Shaping a minibinder for the copper chaperone PCu(A)C

How does a small protein hold a surface made of an exposed strand, flexible methionines and loops rich in leucine and proline? This site on the copper chaperone PCu(A)C, from Pseudomonadota, presents both polar backbone groups that need partners and greasy side chains that need cover.

The target sequence is: MRRFLFGLTALTMASGPALAGTISAGDGWFRALPGDLPAAGYVVLRNSGKTAVALTGAQSSACPTLMLHMTHQMDGMMHMMEVPKVEIAPGATLNLAPGGYHLMCMKPTLKPGTTVPVNLTFSDGTSLAVNFAVRNAQGK

The starting binder, 68 residues long, is: MSFEFTIPPSKLEEKLRELKELVEKNGTPDEREAVEVFEDALKNNKVGDSVVMLIAFLAKMKKRAAKQ

Predicted structure:
């Protein structure tokens, strides 16, 4: 009689980036000011697919209005605008980071030290829930 | 585009100076600490995404001062 050795394989589930279609995301974060002043949001997105996919929107219950936003400096002037979408080329990484494209949360209910979910929407019809850590004005 | 704003750097410096004065007079400790972030960002030419936040902060402080 052969003895069956039941090996218990521990499946370690590493916390990895969220994935929707060909778009993956790292953890995001918000820079929160005191009170209900606008907050900037940041996240890194990667398109691992063979076709371009655009980020078209974002929603969170913590943000009555949450916009895709950009800032650029042109001819010595700072120009700030809401944008309808941000394209992510095949194999490219989009950094929503200070000084470029970012999310803007108007009249937020964000408390530093907490985490809030943000739903990101894409031009391919997919969406992705991403956790955003809420940091204070100093980014902590 | 439903939201668009353009500002010269000299006006941004003026608005930060005004914000600092109002926060010093009528700000909370957290508000005073937050102002330092904008000051540092401006000095290091990293003010980009902070402009909307700065303008909103100044408007709030002006509104508070008008109600005193």
């Amino acid at each position: 009689m052969r003895r069956f050795l039941f090996g218990l394989t521990a499946l370690t589930m590493a916390s990895g980036p969220a994935l929707a279609g060909t778009i993956s995301a790292g953890d995001g974060w918000f820079r929160a000011l005191p009170g209900d002043l606008p907050a900037a949001g940041y996240v890194v997105l990667r398109n691992s697919g063979k076709t371009a996919v655009a980020l078209t929107g974002a929603q969170s219950s913590a943000c009555p209005t949450l916009m895709l936003h950009m800032t650029h400096q042109m001819d010595g002037m700072m120009h700030m605008m809401e944008v309808p979408k941000v394209e992510i080329a095949p194999g490219a990484t989009l950094n929503l980071a200070p000084g470029g494209y970012h999310l803007m949360c108007m009249k937020p209910t964000l408390k530093p030290g907490t985490t809030v979910p943000v739903n990101l929407t894409f031009s391919d019809g997919t969406s992705l829930a991403v956790n955003f850590a809420v940091r204070n004005a100093q980014g902590k | 585009m439903s939201f668009e704003f353009t500002i010269p750097p000299s006006k941004l410096e003026e608005k930060l100076r005004e914000l600092k004065e109002l926060v010093e007079k009528n700000g909370t400790p957290d508000e005073r600490e937050a102002v330092e972030v904008f000051e540092d960002a401006l000095k290091n030419n990293k003010v980009g995404d902070s402009v909307v936040m700065l303008i909103a902060f100044l408007a709030k402080m002006k509104k508070r001062a008008a109600k005193q």

All structures and binding effects here are computed, not measured in a laboratory.

At the start, the binder's strand pairs with the target's backbone at Met78, Met80 and Glu82, while its second and third helices cover the target from Leu33 to Ala40. Each new design is made from the working design, the best so far, and compared with it. Changes carry forward only when they improve on it.

What happens to the favourability of binding on changing isoleucine 7 to tyrosine, proline 8 to valine, glutamate 33 to tyrosine and phenylalanine 57 to tyrosine? In the binder's strand, Ile7 pairs with target Met78 and Pro8 touches target Met77. In its helices, Glu33 has a backbone hydrogen bond to target Gln138 and Phe57 meets target Leu37. Predicted favourability drops sharply. No reliable bound arrangement emerges, and no single change can be blamed.

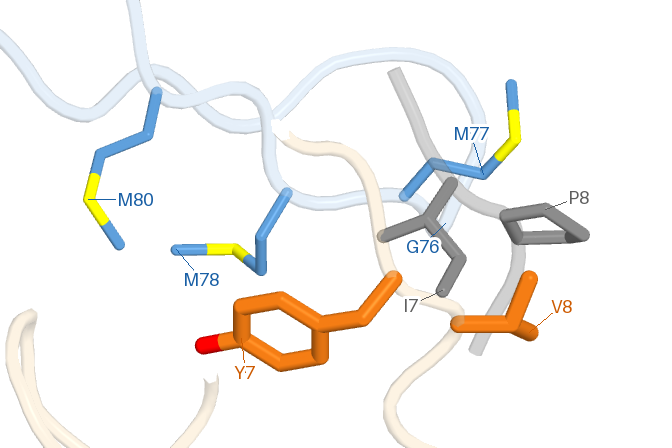
Isoleucine 7 to tyrosine and proline 8 to valine, with old side chains gray, new ones orange, and target residues including Met77 and Met78 blue. Throughout, dashed lines are the polar contacts of just the one model drawn; the description keeps to bonds found in a majority of the models.

Is binding tighter or looser on changing aspartate 30 to glutamate, where the second helix rests on target Pro34? Neither: predicted affinity is about the same. The longer acid touches the same proline, so its extra reach seems to add little.

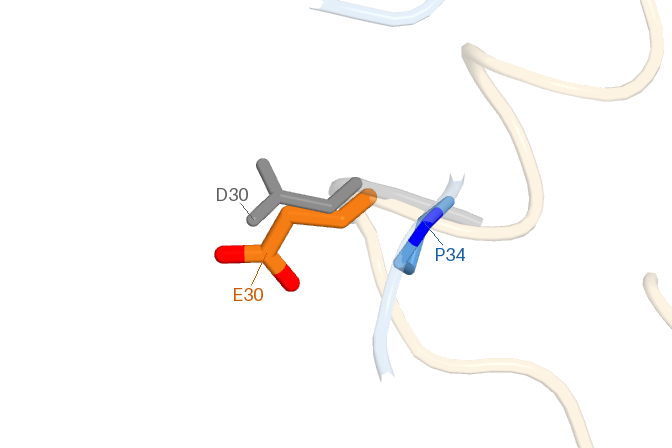
Aspartate 30 to glutamate, beside target Pro34.

Does changing threonine 6 to tyrosine make a stronger binder? This strand residue touches target Met77 and hydrogen-bonds to target His79. No, the two are predicted to be roughly equivalent. Tyrosine keeps the bond and spreads across target Met74, Met77 and His79, a reminder that more contact need not bring a benefit.

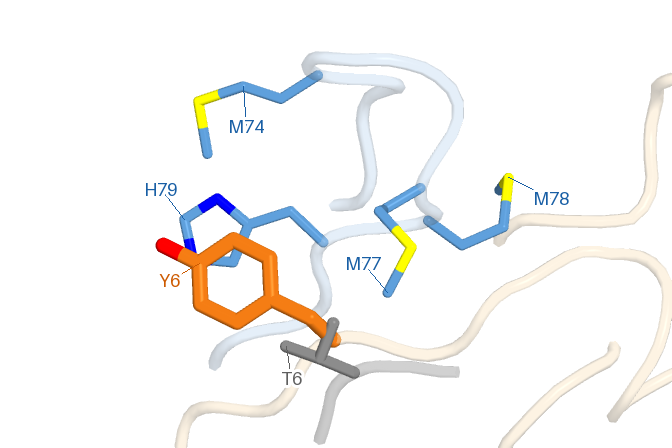
Threonine 6 to tyrosine, with target Met74, Met77 and His79.

Does the grip weaken or strengthen on changing glutamate 4 to arginine, aspartate 49 to proline, valine 51 to glycine and lysine 60 to isoleucine? The binder's Glu4 hydrogen-bonds to target His79, and its loop residue Asp49 to target Tyr42. Its third helix sets Val51 on target Met80 and Lys60 on target Leu37. The modelled grip weakens greatly. Arg4 touches target Met81, Pro49 target Arg31, and Ile60 target Leu37 and Pro38, while Gly51 hardly reaches the target. Glycine removes packing and can loosen a helix, which may contribute, though its effect is not isolated.

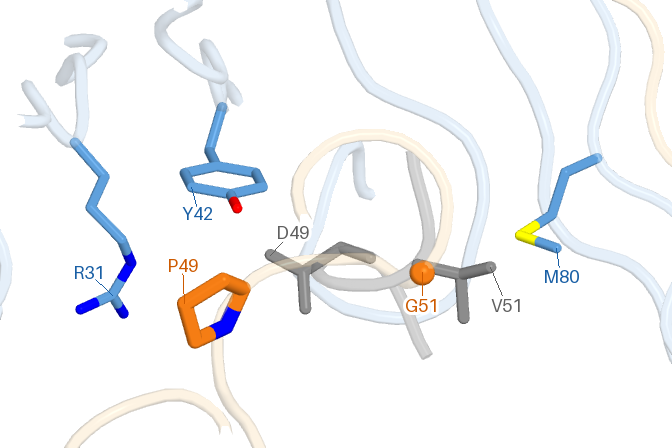
Aspartate 49 to proline and valine 51 to glycine near target Arg31, Tyr42 and Met80, with the old binder overlaid on the new pose.

How does affinity respond to changing glutamate 4 to alanine, proline 8 to alanine, alanine 56 to valine and phenylalanine 57 to alanine? The strand pair touches target His79, Met81 and Met77, and the helix pair target Pro38 and Leu37. Predicted affinity falls steeply. Ala4 only grazes the target, while the other three keep their partners. Trimming several side chains probably buries less surface than before, despite the larger valine.

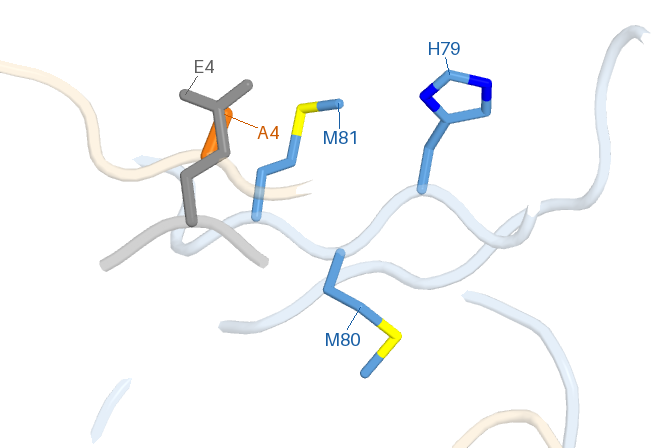
Glutamate 4 to alanine, with target His79, Met80 and Met81.

What does changing isoleucine 7 to lysine, phenylalanine 38 to leucine, glycine 48 to phenylalanine and aspartate 49 to alanine do to affinity? The original residues meet target Met78, Leu33, Thr71 and Tyr42, respectively. It greatly reduces predicted affinity, and the binder cannot be placed with confidence. Crowding in the loop or lost nonpolar packing could be responsible.

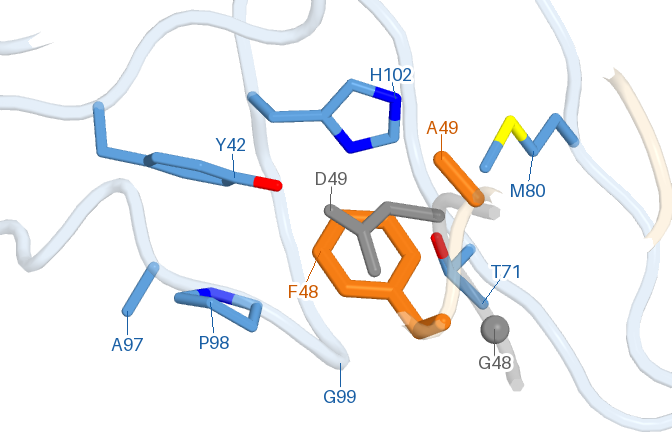
Aspartate 49 to alanine and glycine 48 to phenylalanine, near target Tyr42, Thr71 and Pro98.

Does binding become more favourable on changing glutamate 33 to isoleucine, at the backbone hydrogen bond to target Gln138? Computed favourability is essentially unaffected. Isoleucine leans on that glutamine instead, suggesting that the bond is replaceable.

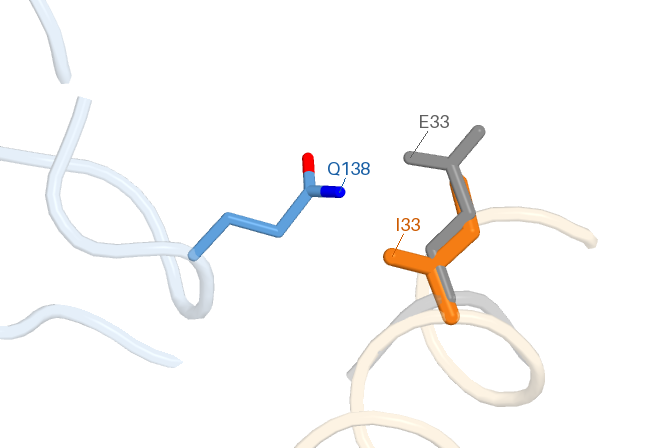
Glutamate 33 to isoleucine, beside target Gln138.

Is the binder tighter or looser after changing aspartate 49 to asparagine? The aspartate hydrogen-bonds to target Tyr42 and also lies against target Pro98 and His102. It is predicted to be looser. The neutral amide keeps all these contacts, while the binder's Met53 shifts from target Ala40 toward Arg31 and Met104. The contacts do not clearly explain the loss.

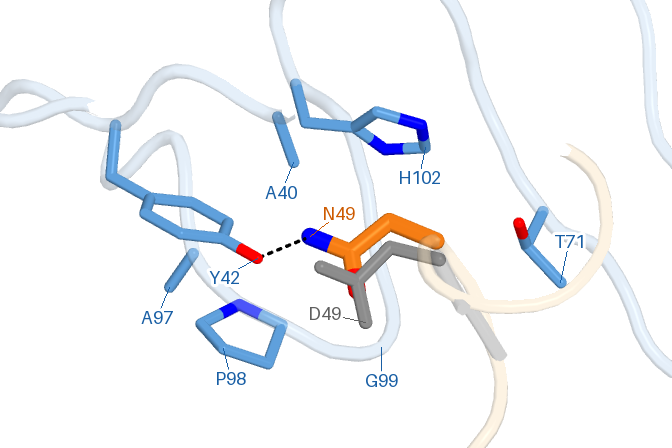
Aspartate 49 to asparagine, with target Tyr42, Pro98 and His102.

Do we get a stronger binder by changing valine 37 to arginine, aspartate 49 to tryptophan, valine 51 to leucine and methionine 53 to valine? Val37 covers target Ala137 and Gln138, Asp49 and Val51 meet target Tyr42 and Met80, and Met53 nestles among target Leu33, Pro38, Ala39 and Ala40. No, predicted binding is far weaker. Arg37 retains only target Gln138, Trp49 moves to target Leu33, Leu51 stays on target Met80, and Val53 reaches only target Pro38 and Met104. A short, branched valine may fill methionine's space poorly, though any of the changes could matter.

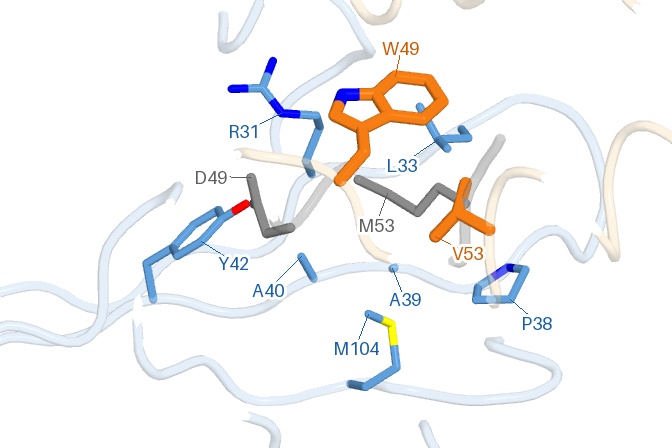
Aspartate 49 to tryptophan and methionine 53 to valine, with target Leu33, Pro38 and Met104.

How does the grip fare on changing leucine 19 to alanine, aspartate 49 to leucine, valine 52 to tyrosine and lysine 60 to isoleucine? Leu19, in the binder's first helix, has no lasting target contact, and the others meet target Tyr42, Met104 and Leu37, respectively. The predicted grip is much weaker, with no dependable pose. Tyrosine might crowd the interface, or alanine might undermine the fold.

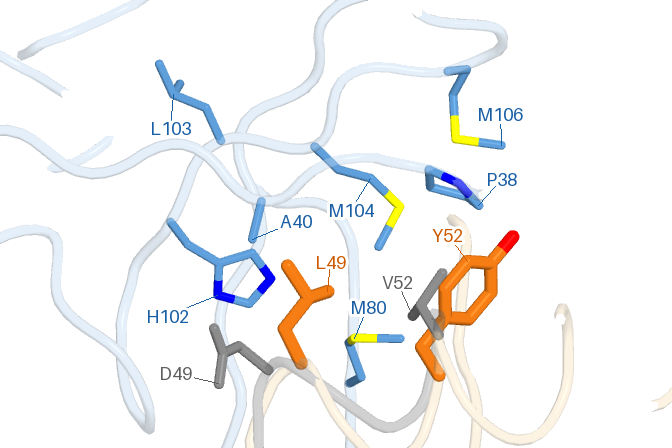
Aspartate 49 to leucine and valine 52 to tyrosine, near target Met80, His102 and Met104.

Which way does affinity move on changing methionine 1 to glycine, threonine 6 to phenylalanine, glycine 48 to methionine and methionine 53 to leucine? Met1 brushes target Glu82, Thr6 and Gly48 hydrogen-bond to target His79 and Thr71, and Met53 sits by target Leu33 and Ala40. Predicted affinity falls a long way. Phe6 and Met48 replace those hydrogen bonds with packing, and Leu53 trades target Ala40 for Met104. The added greasy contact may not repay the lost bonds.

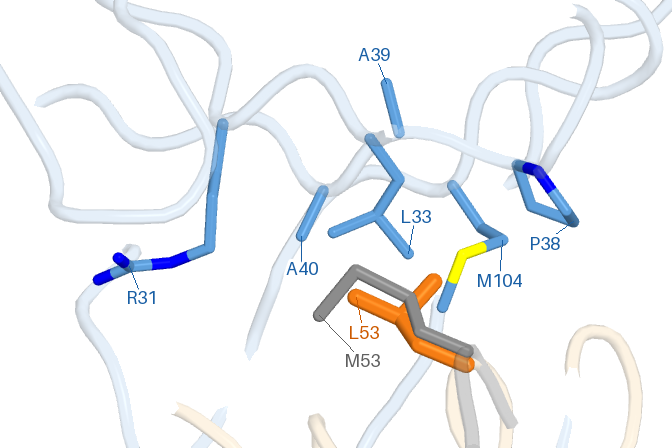
Methionine 53 to leucine, among target Leu33, Pro38, Ala40 and Met104.

What becomes of affinity on changing glutamate 4 to aspartate, isoleucine 7 to proline, aspartate 30 to serine and phenylalanine 38 to tyrosine? These positions meet target His79, Met78, Pro34 and Leu33, in that order. Computed affinity is greatly reduced, and the pose is uncertain. Proline lacks the backbone NH used in strand pairing, making it a plausible but unproven cause.

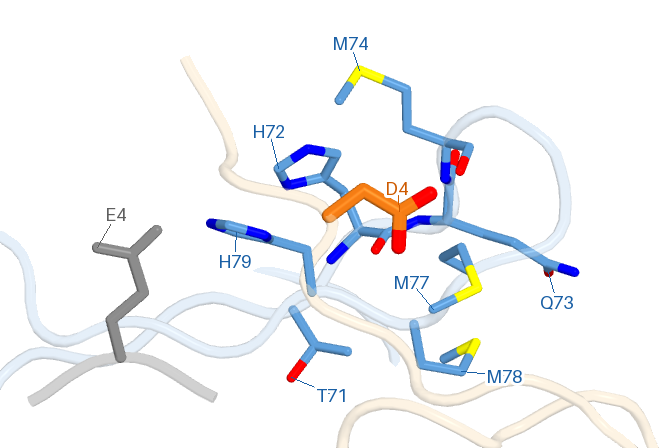
Glutamate 4 to aspartate near target Met77 and His79, with the variant overlaid on the earlier pose.

How is the favourability of binding affected by changing phenylalanine 5 to tyrosine, threonine 6 to histidine, aspartate 49 to valine and phenylalanine 57 to arginine? Their respective target partners include Met80, His79, Tyr42 and Leu37. It goes far down in the prediction, leaving no trustworthy complex to inspect. Placing a charge against the target's leucine is one possible cost.

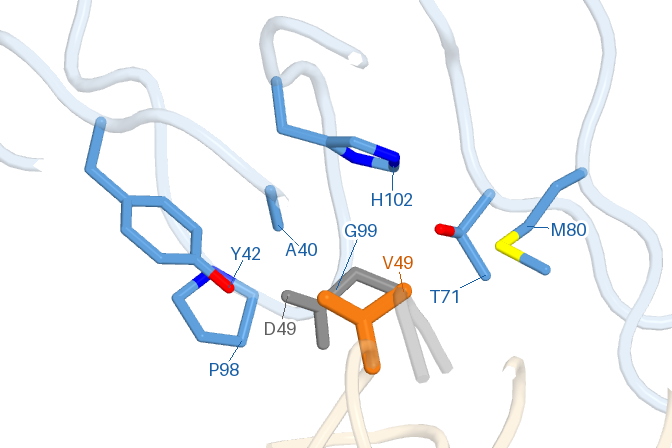
Aspartate 49 to valine, with target Tyr42, Pro98 and His102.

Does changing phenylalanine 5 to isoleucine tighten or loosen binding? This strand residue both pairs with and lies against target Met80. Neither: modelled affinity roughly matches the working design. Isoleucine preserves both interactions, so a ring seems unnecessary here.

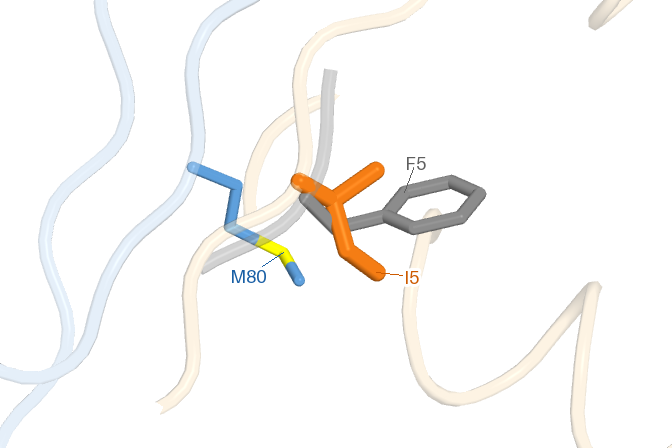
Phenylalanine 5 to isoleucine, beside target Met80.

Is the binder stronger after changing phenylalanine 57 to histidine, where the third helix meets target Leu37? No, it is predicted to be far weaker. Histidine still touches the leucine, but the binder's Glu31 and Glu33 lose their contacts with target Pro34 and Gln138. A smaller, more polar ring probably suits this greasy partner less well.

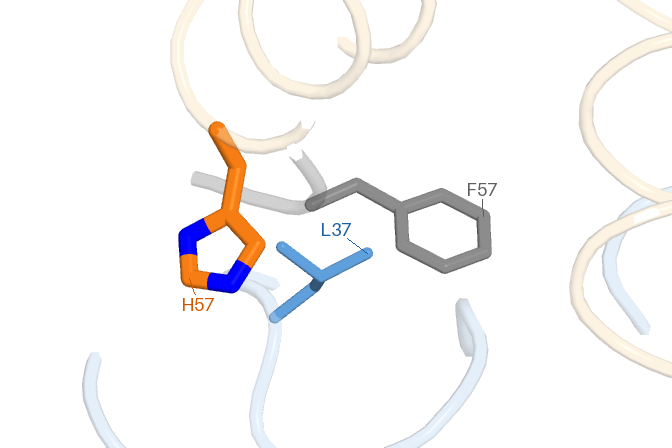
Phenylalanine 57 to histidine, beside target Leu37.

Is the grip weakened or strengthened by changing glutamate 4 to arginine, proline 9 to methionine, aspartate 49 to proline and lysine 62 to arginine? Glu4 meets target His79 and Met81, Pro9 in the first helix touches target Gly76, Asp49 bonds to target Tyr42, and Lys62 has no steady partner on the target. The predicted grip strengthens, and all four changes enter the working design.

The binder's Met9 now lies against target Gln73, Gly76 and Met78 and forms a backbone hydrogen bond with that glycine. Arg4 touches target Met81, Pro49 touches target Arg31, and Arg62 still makes no steady contact. Methionine offers a backbone NH and a long nonpolar side chain, which may extend the pairing and cover it, although no change is tested alone. Arg4 and Pro49 also appear in the much poorer design containing Gly51 and Ile60, so a failed combination does not condemn each member.

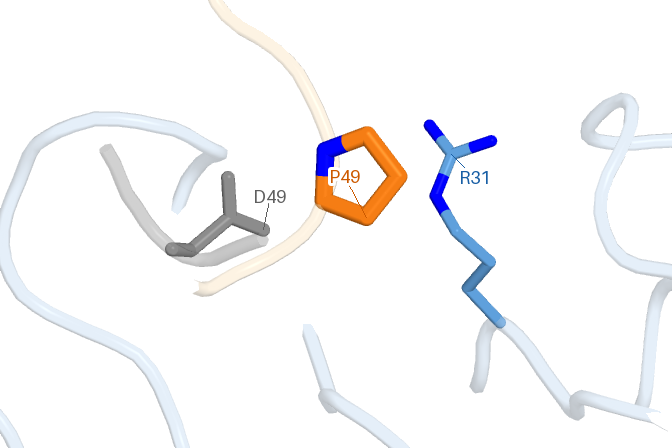
Aspartate 49 to proline beside target Arg31, with the old binder overlaid on the new pose.

How does affinity shift on changing phenylalanine 57 to leucine, against target Leu37, in this new working design? Predicted affinity falls sharply. The contact survives, but the binder's Ala34 loses target Pro34 and its Pro49 slips from target Arg31 to Pro98. Being nonpolar is apparently not enough, and phenylalanine's size and flat shape may help seat the binder.

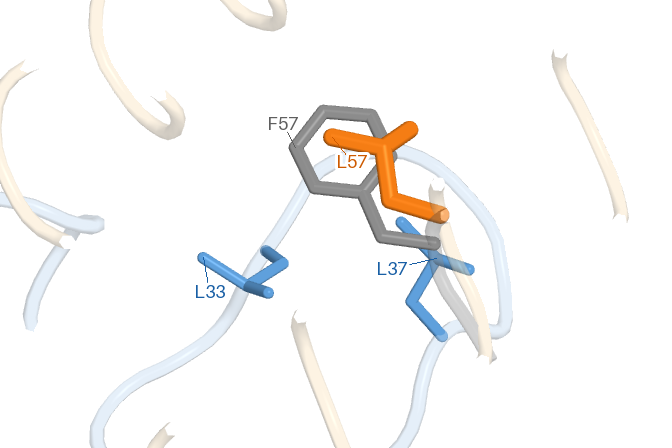
Phenylalanine 57 to leucine, with target Leu33 and Leu37.

What does changing valine 47 to proline do to affinity, where the binder's loop rests on target Pro98? It raises predicted affinity, and the change is kept. Proline holds the same contact, and the binder's Met53 gains one with target Ala39. Because proline restricts the backbone, it may steady the loop in a shape that fits.

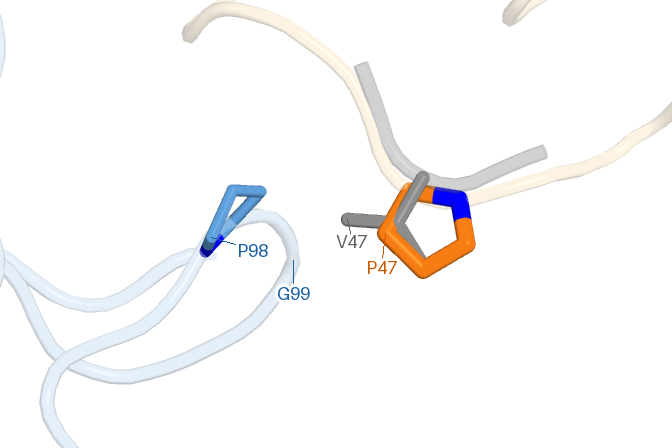
Valine 47 to proline, with target Pro98 and Gly99.

The best design overall therefore carries Arg4, Met9, Pro47, Pro49 and Arg62. It is predicted to bind far better than the start, with a confidently modelled interface.

Its sequence is: MSFRFTIPMSKLEEKLRELKELVEKNGTPDEREAVEVFEDALKNNKPGPSVVMLIAFLAKMRKRAAKQ

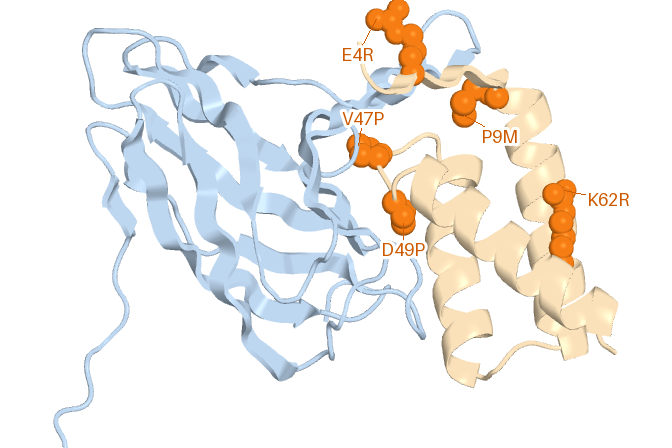
The whole final complex, with the target pale blue, the binder pale orange and side chains that differ from the start as orange spheres.

What, then, does this target want? The predictions favor a binder strand whose positions 3, 5 and 7 pair with target Glu82, Met80 and Met78, extended by a methionine at 9 that reaches target Gly76. They favor proline at binder position 47 against target Pro98, alongside a proline at 49 whose benefit is seen only in combination. On the helices, they favor nonpolar cover from binder Phe38, Val51, Val52 and Met53, and most clearly Phe57 against target Leu37.

Binder positions 5, 6, 30 and 33 each accept a substitute without predicted gain. The clearest things to avoid are histidine or leucine at 57 and asparagine in place of aspartate at 49. Combined changes also suggest caution, with less certainty, about proline at 7, bulk at 48 or 52, glycine at 51 and branched replacements for the methionine at 53.